Mutating a minibinder against CadC

The target is CadC, the cadmium resistance transcriptional regulator of Lactococcus lactis subsp. lactis. The site spans helices and neighboring strands, with hydrophobic side chains bordered by charged ones.

Target sequence: MNNEICEITCIHEDKVNRAKSKLANFDTPSVSGFFKILSDENRLKIVHALVHEDELCVCDIANIIDASVATTSHHLNSLKKLGVVDSHKDGKLVYYFIKNIKILNLMELGVNFKEEVLA

Starting binder, 71 residues: NDDDDDGGNSPARRRRRARLRRLKRIVLAHFAKIRELRKRYKAAGGDKELKRKLMRMIKKHQAKAQAVLDQ

Predicted starting complex, target first:
């Protein structure tokens, strides 16, 4: 049987085993869930607005992103569950603010990622 | 009751929010400087000495922002 080169495996077991070992210590579901929540364009608009304001009420956020109050509240709840934002009441209004300022670093990286990599 | 603790408005929570706002402003200021320095880096063309200087300044601001984020 000649010319079976296409059937020859190119598996480098040492590299594969090292990668599997490192992967076992990486919380893929949590990291994937984090990025999935932040991949939504409206949720990114909300985060951007809250980065640049001290706090915003739900109605103002809804007007900023051109969405219904109901839709906006669902986004804010998702961001709150992720720990990105928190809320407090002041009178009849509920205000949201950035809870974990590390999100600023992620937003900055996202913006710079589209820029040309420096030679 | 001057110290009403409803809706996330306790004195401790108000102080925490105020601290978060201050730290956020500091980080944003460093990011604005980094953004400006990156524009200058891209515009520097083949000037390797200028690019090296700009990259050093970028790394300085990155370290300062990270120190705030680690608080």
């Amino acid at each position: 049987m000649n010319n079976e080169i296409c059937e020859i495996t190119c598996i480098h077991e040492d590299k594969v085993n090292r990668a599997k070992s490192k992967l076992a210590n990486f919380d893929t579901p949590s990291v994937s869930g984090f990025f999935k929540i932040l991949s939504d364009e409206n949720r990114l608009k909300i985060v951007h607005a809250l980065v640049h304001e001290d706090e915003l009420c739900v109605c103002d956020i809804a007007n900023i992103i051109d969405a219904s109050v109901a839709t906006t509240s669902h986004h804010l709840n998702s961001l709150k569950k992720l720990g990105v934002v928190d809320s407090h009441k002041d009178g009849k209004l509920v205000y949201y603010f950035i809870k974990n300022i590390k999100i600023l670093n992620l937003m900055e990286l996202g913006v710079n990622f589209k820029e040309e990599v420096l030679a | 009751n001057d110290d009403d603790d409803d809706g996330g408005n306790s004195p401790a929570r108000r102080r925490r929010r105020a601290r978060l706002r201050r730290l956020k402003r500091i980080v944003l200021a460093h990011f604005a400087k980094i953004r400006e320095l990156r524009k200058r880096y891209k515009a520097a063309g083949g000037d390797k000495e200028l690019k090296r200087k700009l990259m050093r300044m970028i790394k300085k601001h990155q370290a300062k922002a990270q120190a705030v984020l680690d608080q």

Every structure and binding effect described here comes from calculation, not experiment.

The binder has an opening loop and two helices. The loop runs beside target H88 and K89, helix 1 crosses target V51, I101 and L104, and helix 2 adds a contact near its end. Each mutant is made from the running best, initially the starting design. Residues belong to the binder unless marked as the target's.

Mutant 1. F31Y adds a hydroxyl to a helix 1 ring lying against target L104, N105 and E108. The mutation is predicted to be harmless but no help, and is not kept. Tyrosine retains target L104 and E108 and hydrogen-bonds to the backbone of target N105, perhaps only repaying the cost of taking its hydroxyl out of water.

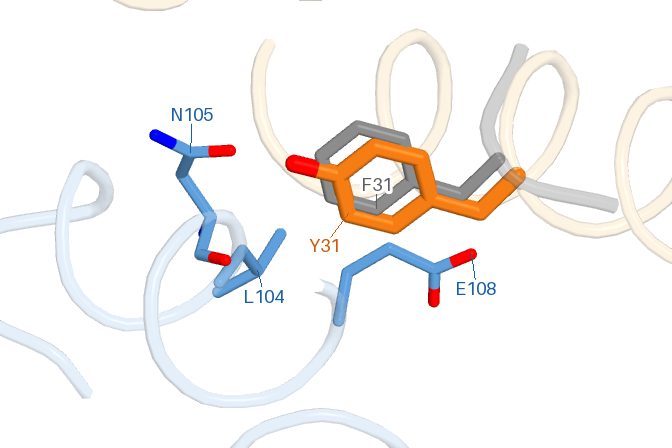
F31Y beside target L104, N105 and E108, with the old side chain gray, the new one orange and target residues blue. Throughout, dashed lines are the polar contacts of just the one model drawn; the text counts only contacts that most of the models share.

Mutant 2. R21I replaces a helix 1 arginine resting against target D54. Predicted affinity rises slightly, making this the running best. Isoleucine keeps that contact, while M55 gains target L118 and R38 loses its packing against target N112. The benefit may come from a small shift in how the binder sits.

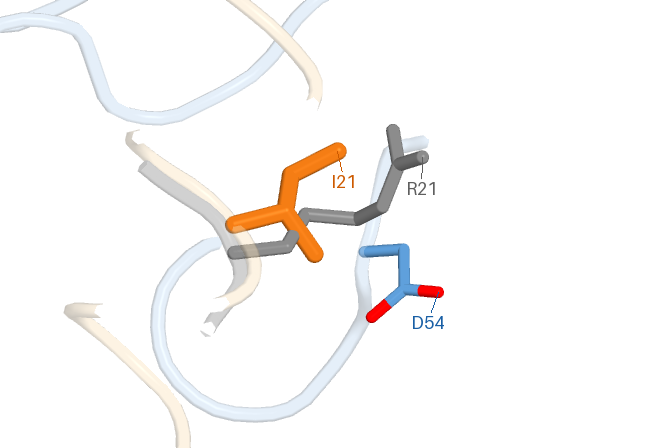
R21I beside target D54.

Mutant 3. G7D, R14K, F31Y and R38K come together. G7 shares a backbone hydrogen bond with target K89, R14 has no lasting partner, F31 meets target L104, N105 and E108, and R38 touches target L118. The mutant outperforms in silico, and all four mutations carry forward. D7 keeps the backbone bond and adds packing against target K89, while the others gain no partners. An acid near that lysine plausibly helps, but its contribution is not isolated.

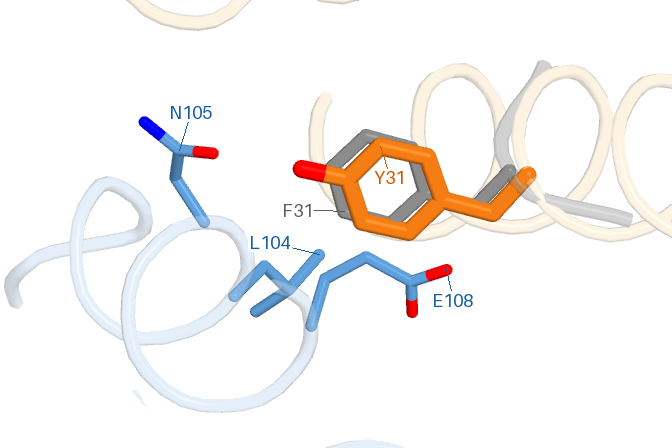
F31Y with target L104, N105 and E108.

Mutant 4. G8Y, L23W, Y31H and L69I alter a glycine grazing target S87 and H88, and three residues that together cover target I101, L104, N105 and E108. The calculation disfavors the set. Y8 bonds to the target strand and H31 to target N105, but D7 and N9 lose their bonds to the target K89 backbone, and W23 hardly reaches target I101. The bulkier residues may displace better contacts than they make.

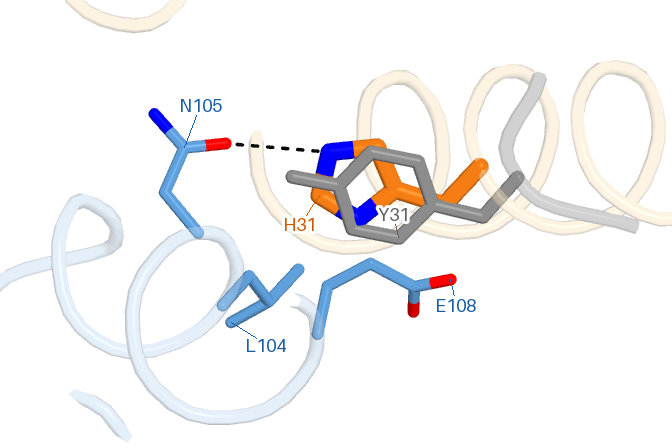
Y31H with target L104, N105 and E108.

Mutant 5. D7T, N9E, K38I and L69Q change the loop residues bonded to target H88 and K89, the lysine on target L118, and the leucine on target I101 and N105. The prediction comes out about level, so the running best stands. The loop's original hydrogen bonds disappear, but I38 spreads over target E115, V117 and L118, and Q69 bonds to the target N105 backbone. Gains and losses seem to cancel.

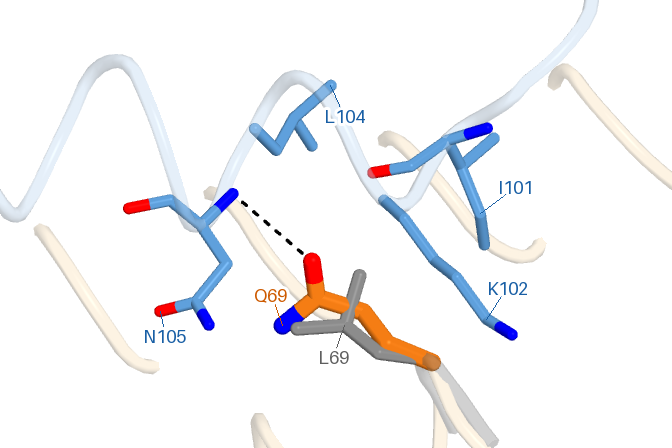
L69Q near target I101, K102, L104 and N105.

Mutant 6. R17S and Y41M replace two helix 1 residues: R17 lies on target H88 and F97, hydrogen-bonding to the histidine, and Y41 touches target L118. Predicted affinity falls sharply. No reliable bound arrangement emerges, so new contacts cannot be read. Serine is probably too short to span both target rings, although Y41M may share the blame.

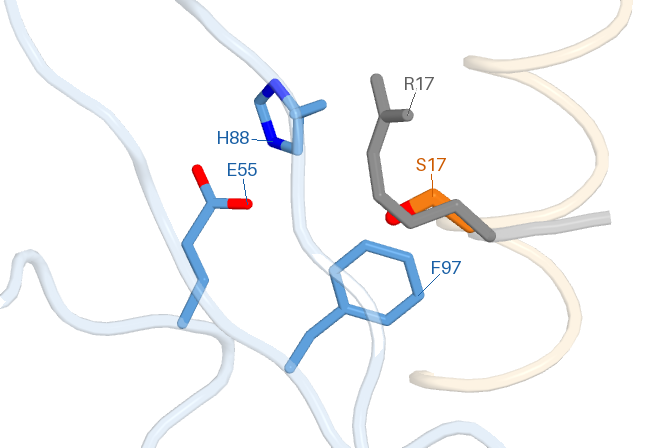
R17S with target E55, H88 and F97.

Mutant 7. D7H, I21R, R25K and K59R affect the loop contact with target K89, the packing and salt bridge at target D54, and an unengaged helix 2 lysine. This mutant comes out behind in the prediction. The new residues preserve those contacts, though K24 loses target I98. Reversing R21I may contribute, but the contacts offer no clear explanation.

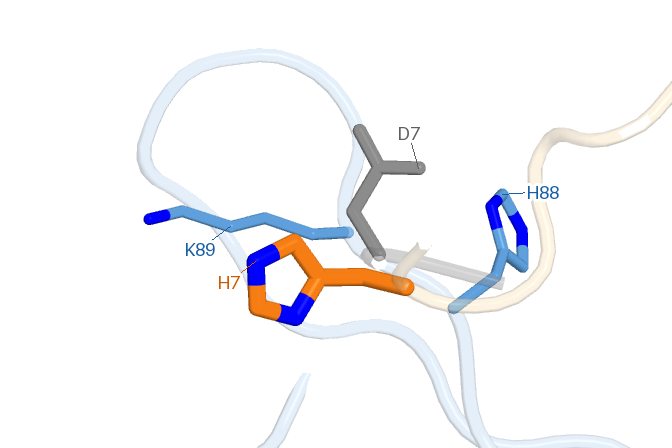
D7H beside target H88 and K89.

Mutant 8. G8N, R13Y, R25E and I58V replace two arginines salt-bridged to target D86 and D54, plus residues that only brush the target strand and target L118. The combination is strongly disfavored by the calculation. N8 and Y13 hydrogen-bond to target D86, but both salt bridges go, as do the loop's bonds to the target K89 backbone. E25 now faces target D54, and repulsion between the acids is a likely contributor.

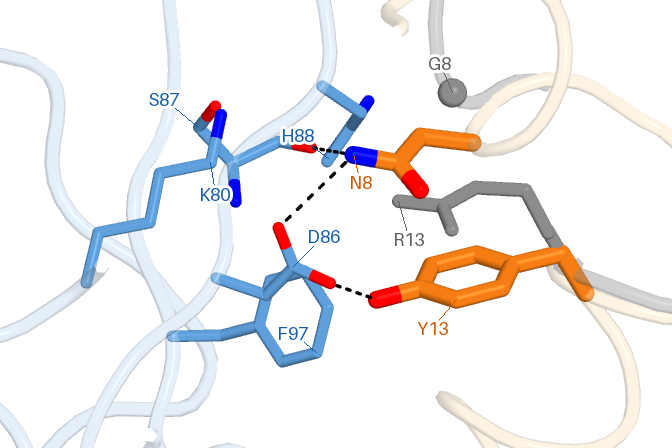
G8N and R13Y among target K80, D86, S87, H88 and F97.

Mutant 9. D7N, I21R, R25K and K39R revisit the residues touching target K89 and D54, along with a lysine that has no steady partner. The mutant underperforms in silico. N7 lets go of the target and K24 loses target I98, while R21 and K25 both form salt bridges with target D54. The extra bridge apparently cannot offset the losses.

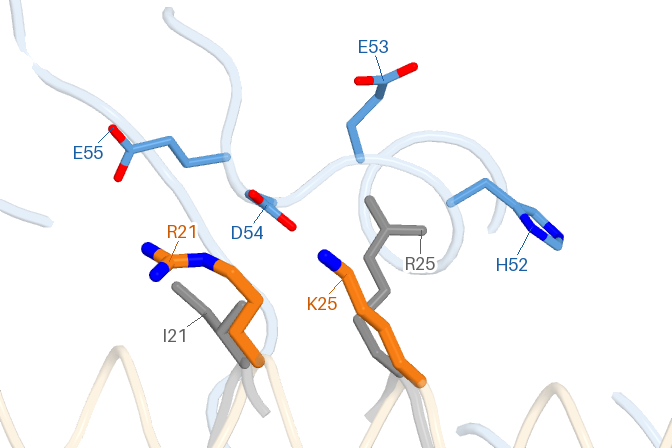
I21R and R25K near target H52, E53, D54 and E55.

Mutant 10. K24V and Y41V shorten two helix 1 side chains. K24 hydrogen-bonds to the backbone of target L50, V51 and E53 and lies along target V51, I98 and L104; Y41 meets target L118. The pair is predicted to be harmful. V24 still packs, but V41 loses contact. Valine cannot donate hydrogen bonds to carbonyls at the end of a target helix as lysine's amine can, which probably explains part of the cost.

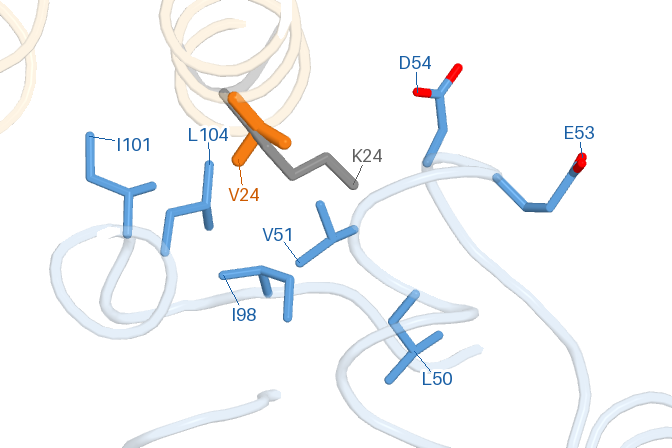
K24V among target L50, V51, E53, D54, I98, I101 and L104.

Mutant 11. R17T, R35K, K38L and M55Y change the arginine on target H88 and F97, the arginine paired with target E108, and two residues on target L118. The mutant comes out far behind in the prediction. T17 retains only target F97, K35 loses the salt bridge, and Y55 shifts to target V117. L38 covers target E115, V117 and L118, but that packing seems a poor exchange for the arginines' polar contacts.

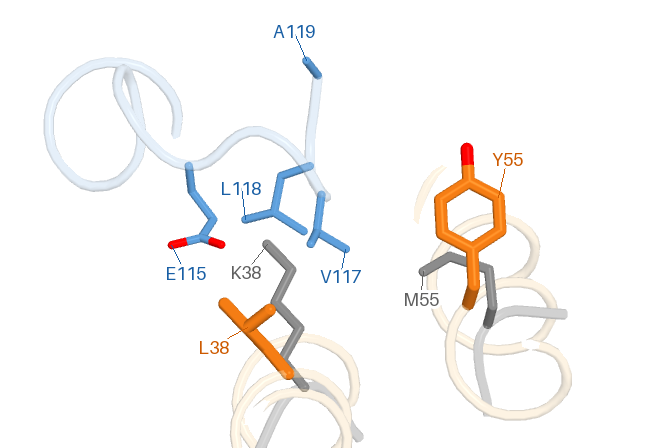
K38L and M55Y near target E115, V117, L118 and A119.

Mutant 12. D6P and R25K replace a loop residue with no steady target contact and the arginine bridging to target D54. The calculation favors the pair, which joins the running best. K25 keeps the bridge and P6 remains unengaged, so these contacts do not explain the gain. Proline might stiffen the loop, but neither mutation is tested alone.

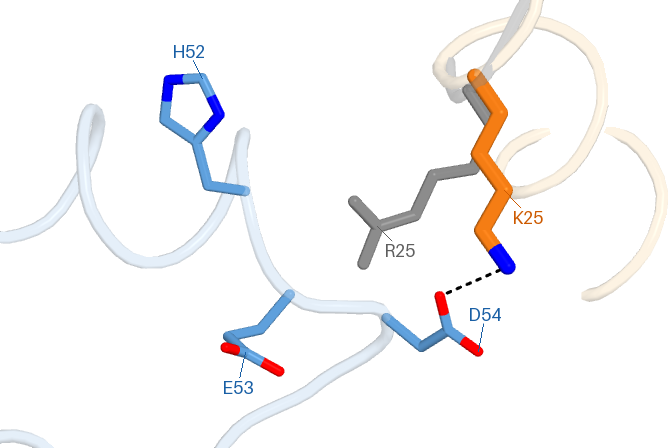
R25K beside target H52, E53 and D54.

Mutant 13. I21R, K39R, E49K and V68T alter the isoleucine on target D54, two residues without target partners, and a valine skimming target I101. Predicted affinity falls. R21 adds a salt bridge to target D54, but R13, K24 and M55 lose target D86, I98 and L118, respectively. Every mutant restoring R21 has underperformed in silico, suggesting that isoleucine seats the helix better.

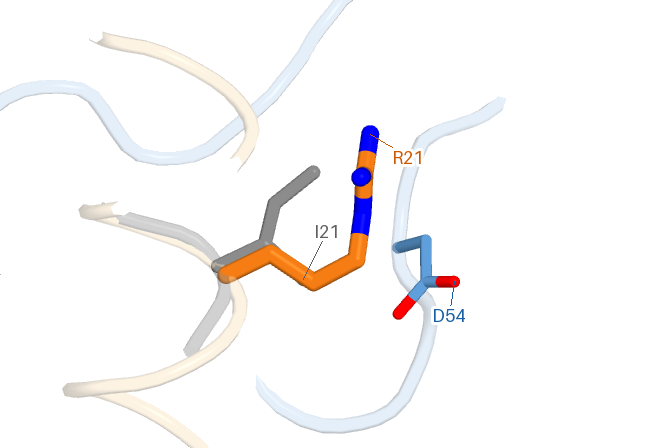
I21R beside target D54.

Mutant 14. N9S, K38N, Q66L and L69Y span the binder. N9 bonds to target H88 and K89, K38 engages target E115 and L118, Q66 grazes target N105, and L69 rests on target I101 and N105. The set is predicted to be very harmful. S9 disengages and N38 touches only target V117; Y69 adds contacts, but L23 loses target I101. The shorter residues at 9 and 38 probably cannot reach their former polar partners.

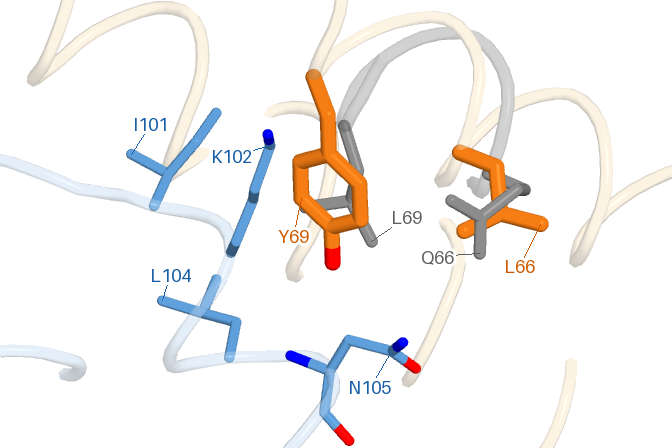
L69Y and Q66L near target I101, K102, L104 and N105.

Mutant 15. D70N neutralizes a helix 2 residue with no lasting target contact. Predicted affinity is essentially unchanged, and the mutation is not kept. N70 just brushes target K102, suggesting that this charge matters little.

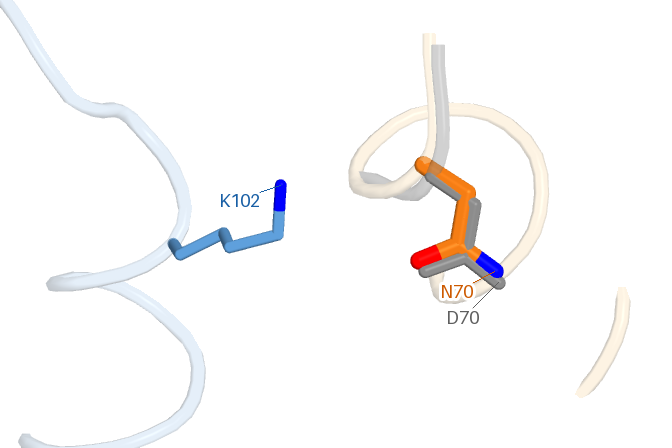
D70N beside target K102.

Mutant 16. K64A trims a helix 2 lysine that also lacks a target partner. It is neutral in silico, leaving the running best in place. Alanine makes no contact either, as expected for a position outside the interface.

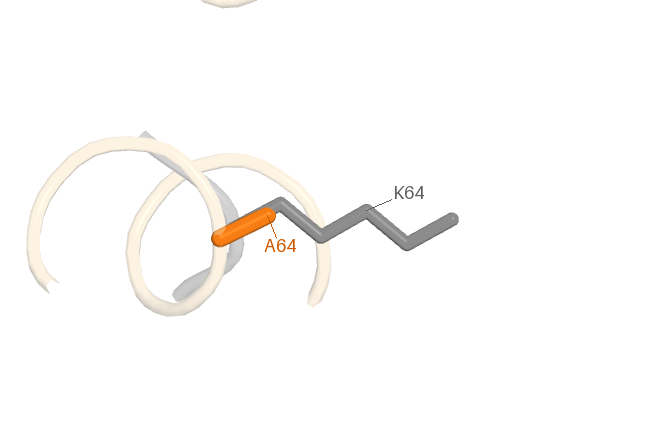
K64A, with no target residue near enough to draw.

Mutant 17. D7E, Y31S, Y41L and L69V change the loop residue on target K89, the ring on target L104, N105 and E108, the ring on target L118, and the leucine on target I101 and N105. The mutant is disfavored by the calculation. E7 preserves its contacts, but S31 scarcely reaches target E108, L41 disengages, and V69 and L23 lose target I101. The smaller side chains likely leave hydrophobic surface uncovered.

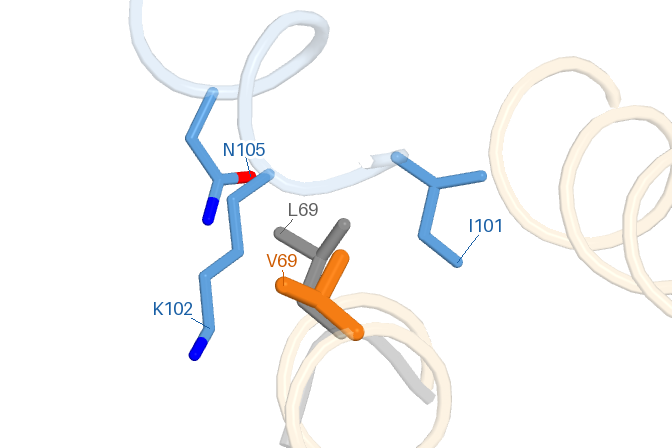
L69V near target I101, K102 and N105.

The overall best is mutant 12, carrying D6P, G7D, R14K, R21I, R25K, F31Y and R38K. It comes out far ahead of the start in the prediction, with moderate confidence in its modelled interface.

Final sequence: NDDDDPDGNSPARKRRRARLIRLKKIVLAHYAKIRELKKRYKAAGGDKELKRKLMRMIKKHQAKAQAVLDQ

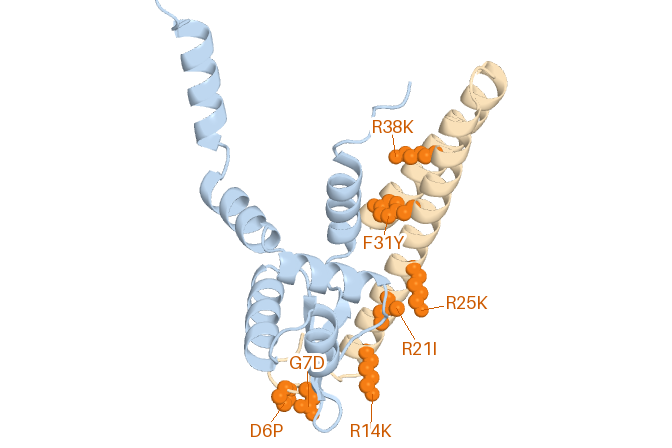
The final complex, with the target pale blue, the binder pale orange and side chains that differ from the start as orange spheres.

Against this target, the predictions favor a hydrophobic center: L23, V27, L28 and L69 over target V51, I101 and L104, with phenylalanine or tyrosine at 31. Nearby, they favor isoleucine at 21, lysine at 24 to bond to the target backbone, and arginine at 17 across target H88 and F97. Positive side chains at 13, 25, 35 and 38 meet target D86, D54, E108 and E115, respectively. At the ends of the site, D7 and N9 hold the target strand, while Y41 and M55 cover target L118.

The predictions argue against an acid at 25, arginine at 21, and small side chains at 17, 24, 31 or 41, although most of this evidence comes from combined mutations. They generally favor preserving the established hydrogen bonds, salt bridges and packing over trading them for new contacts.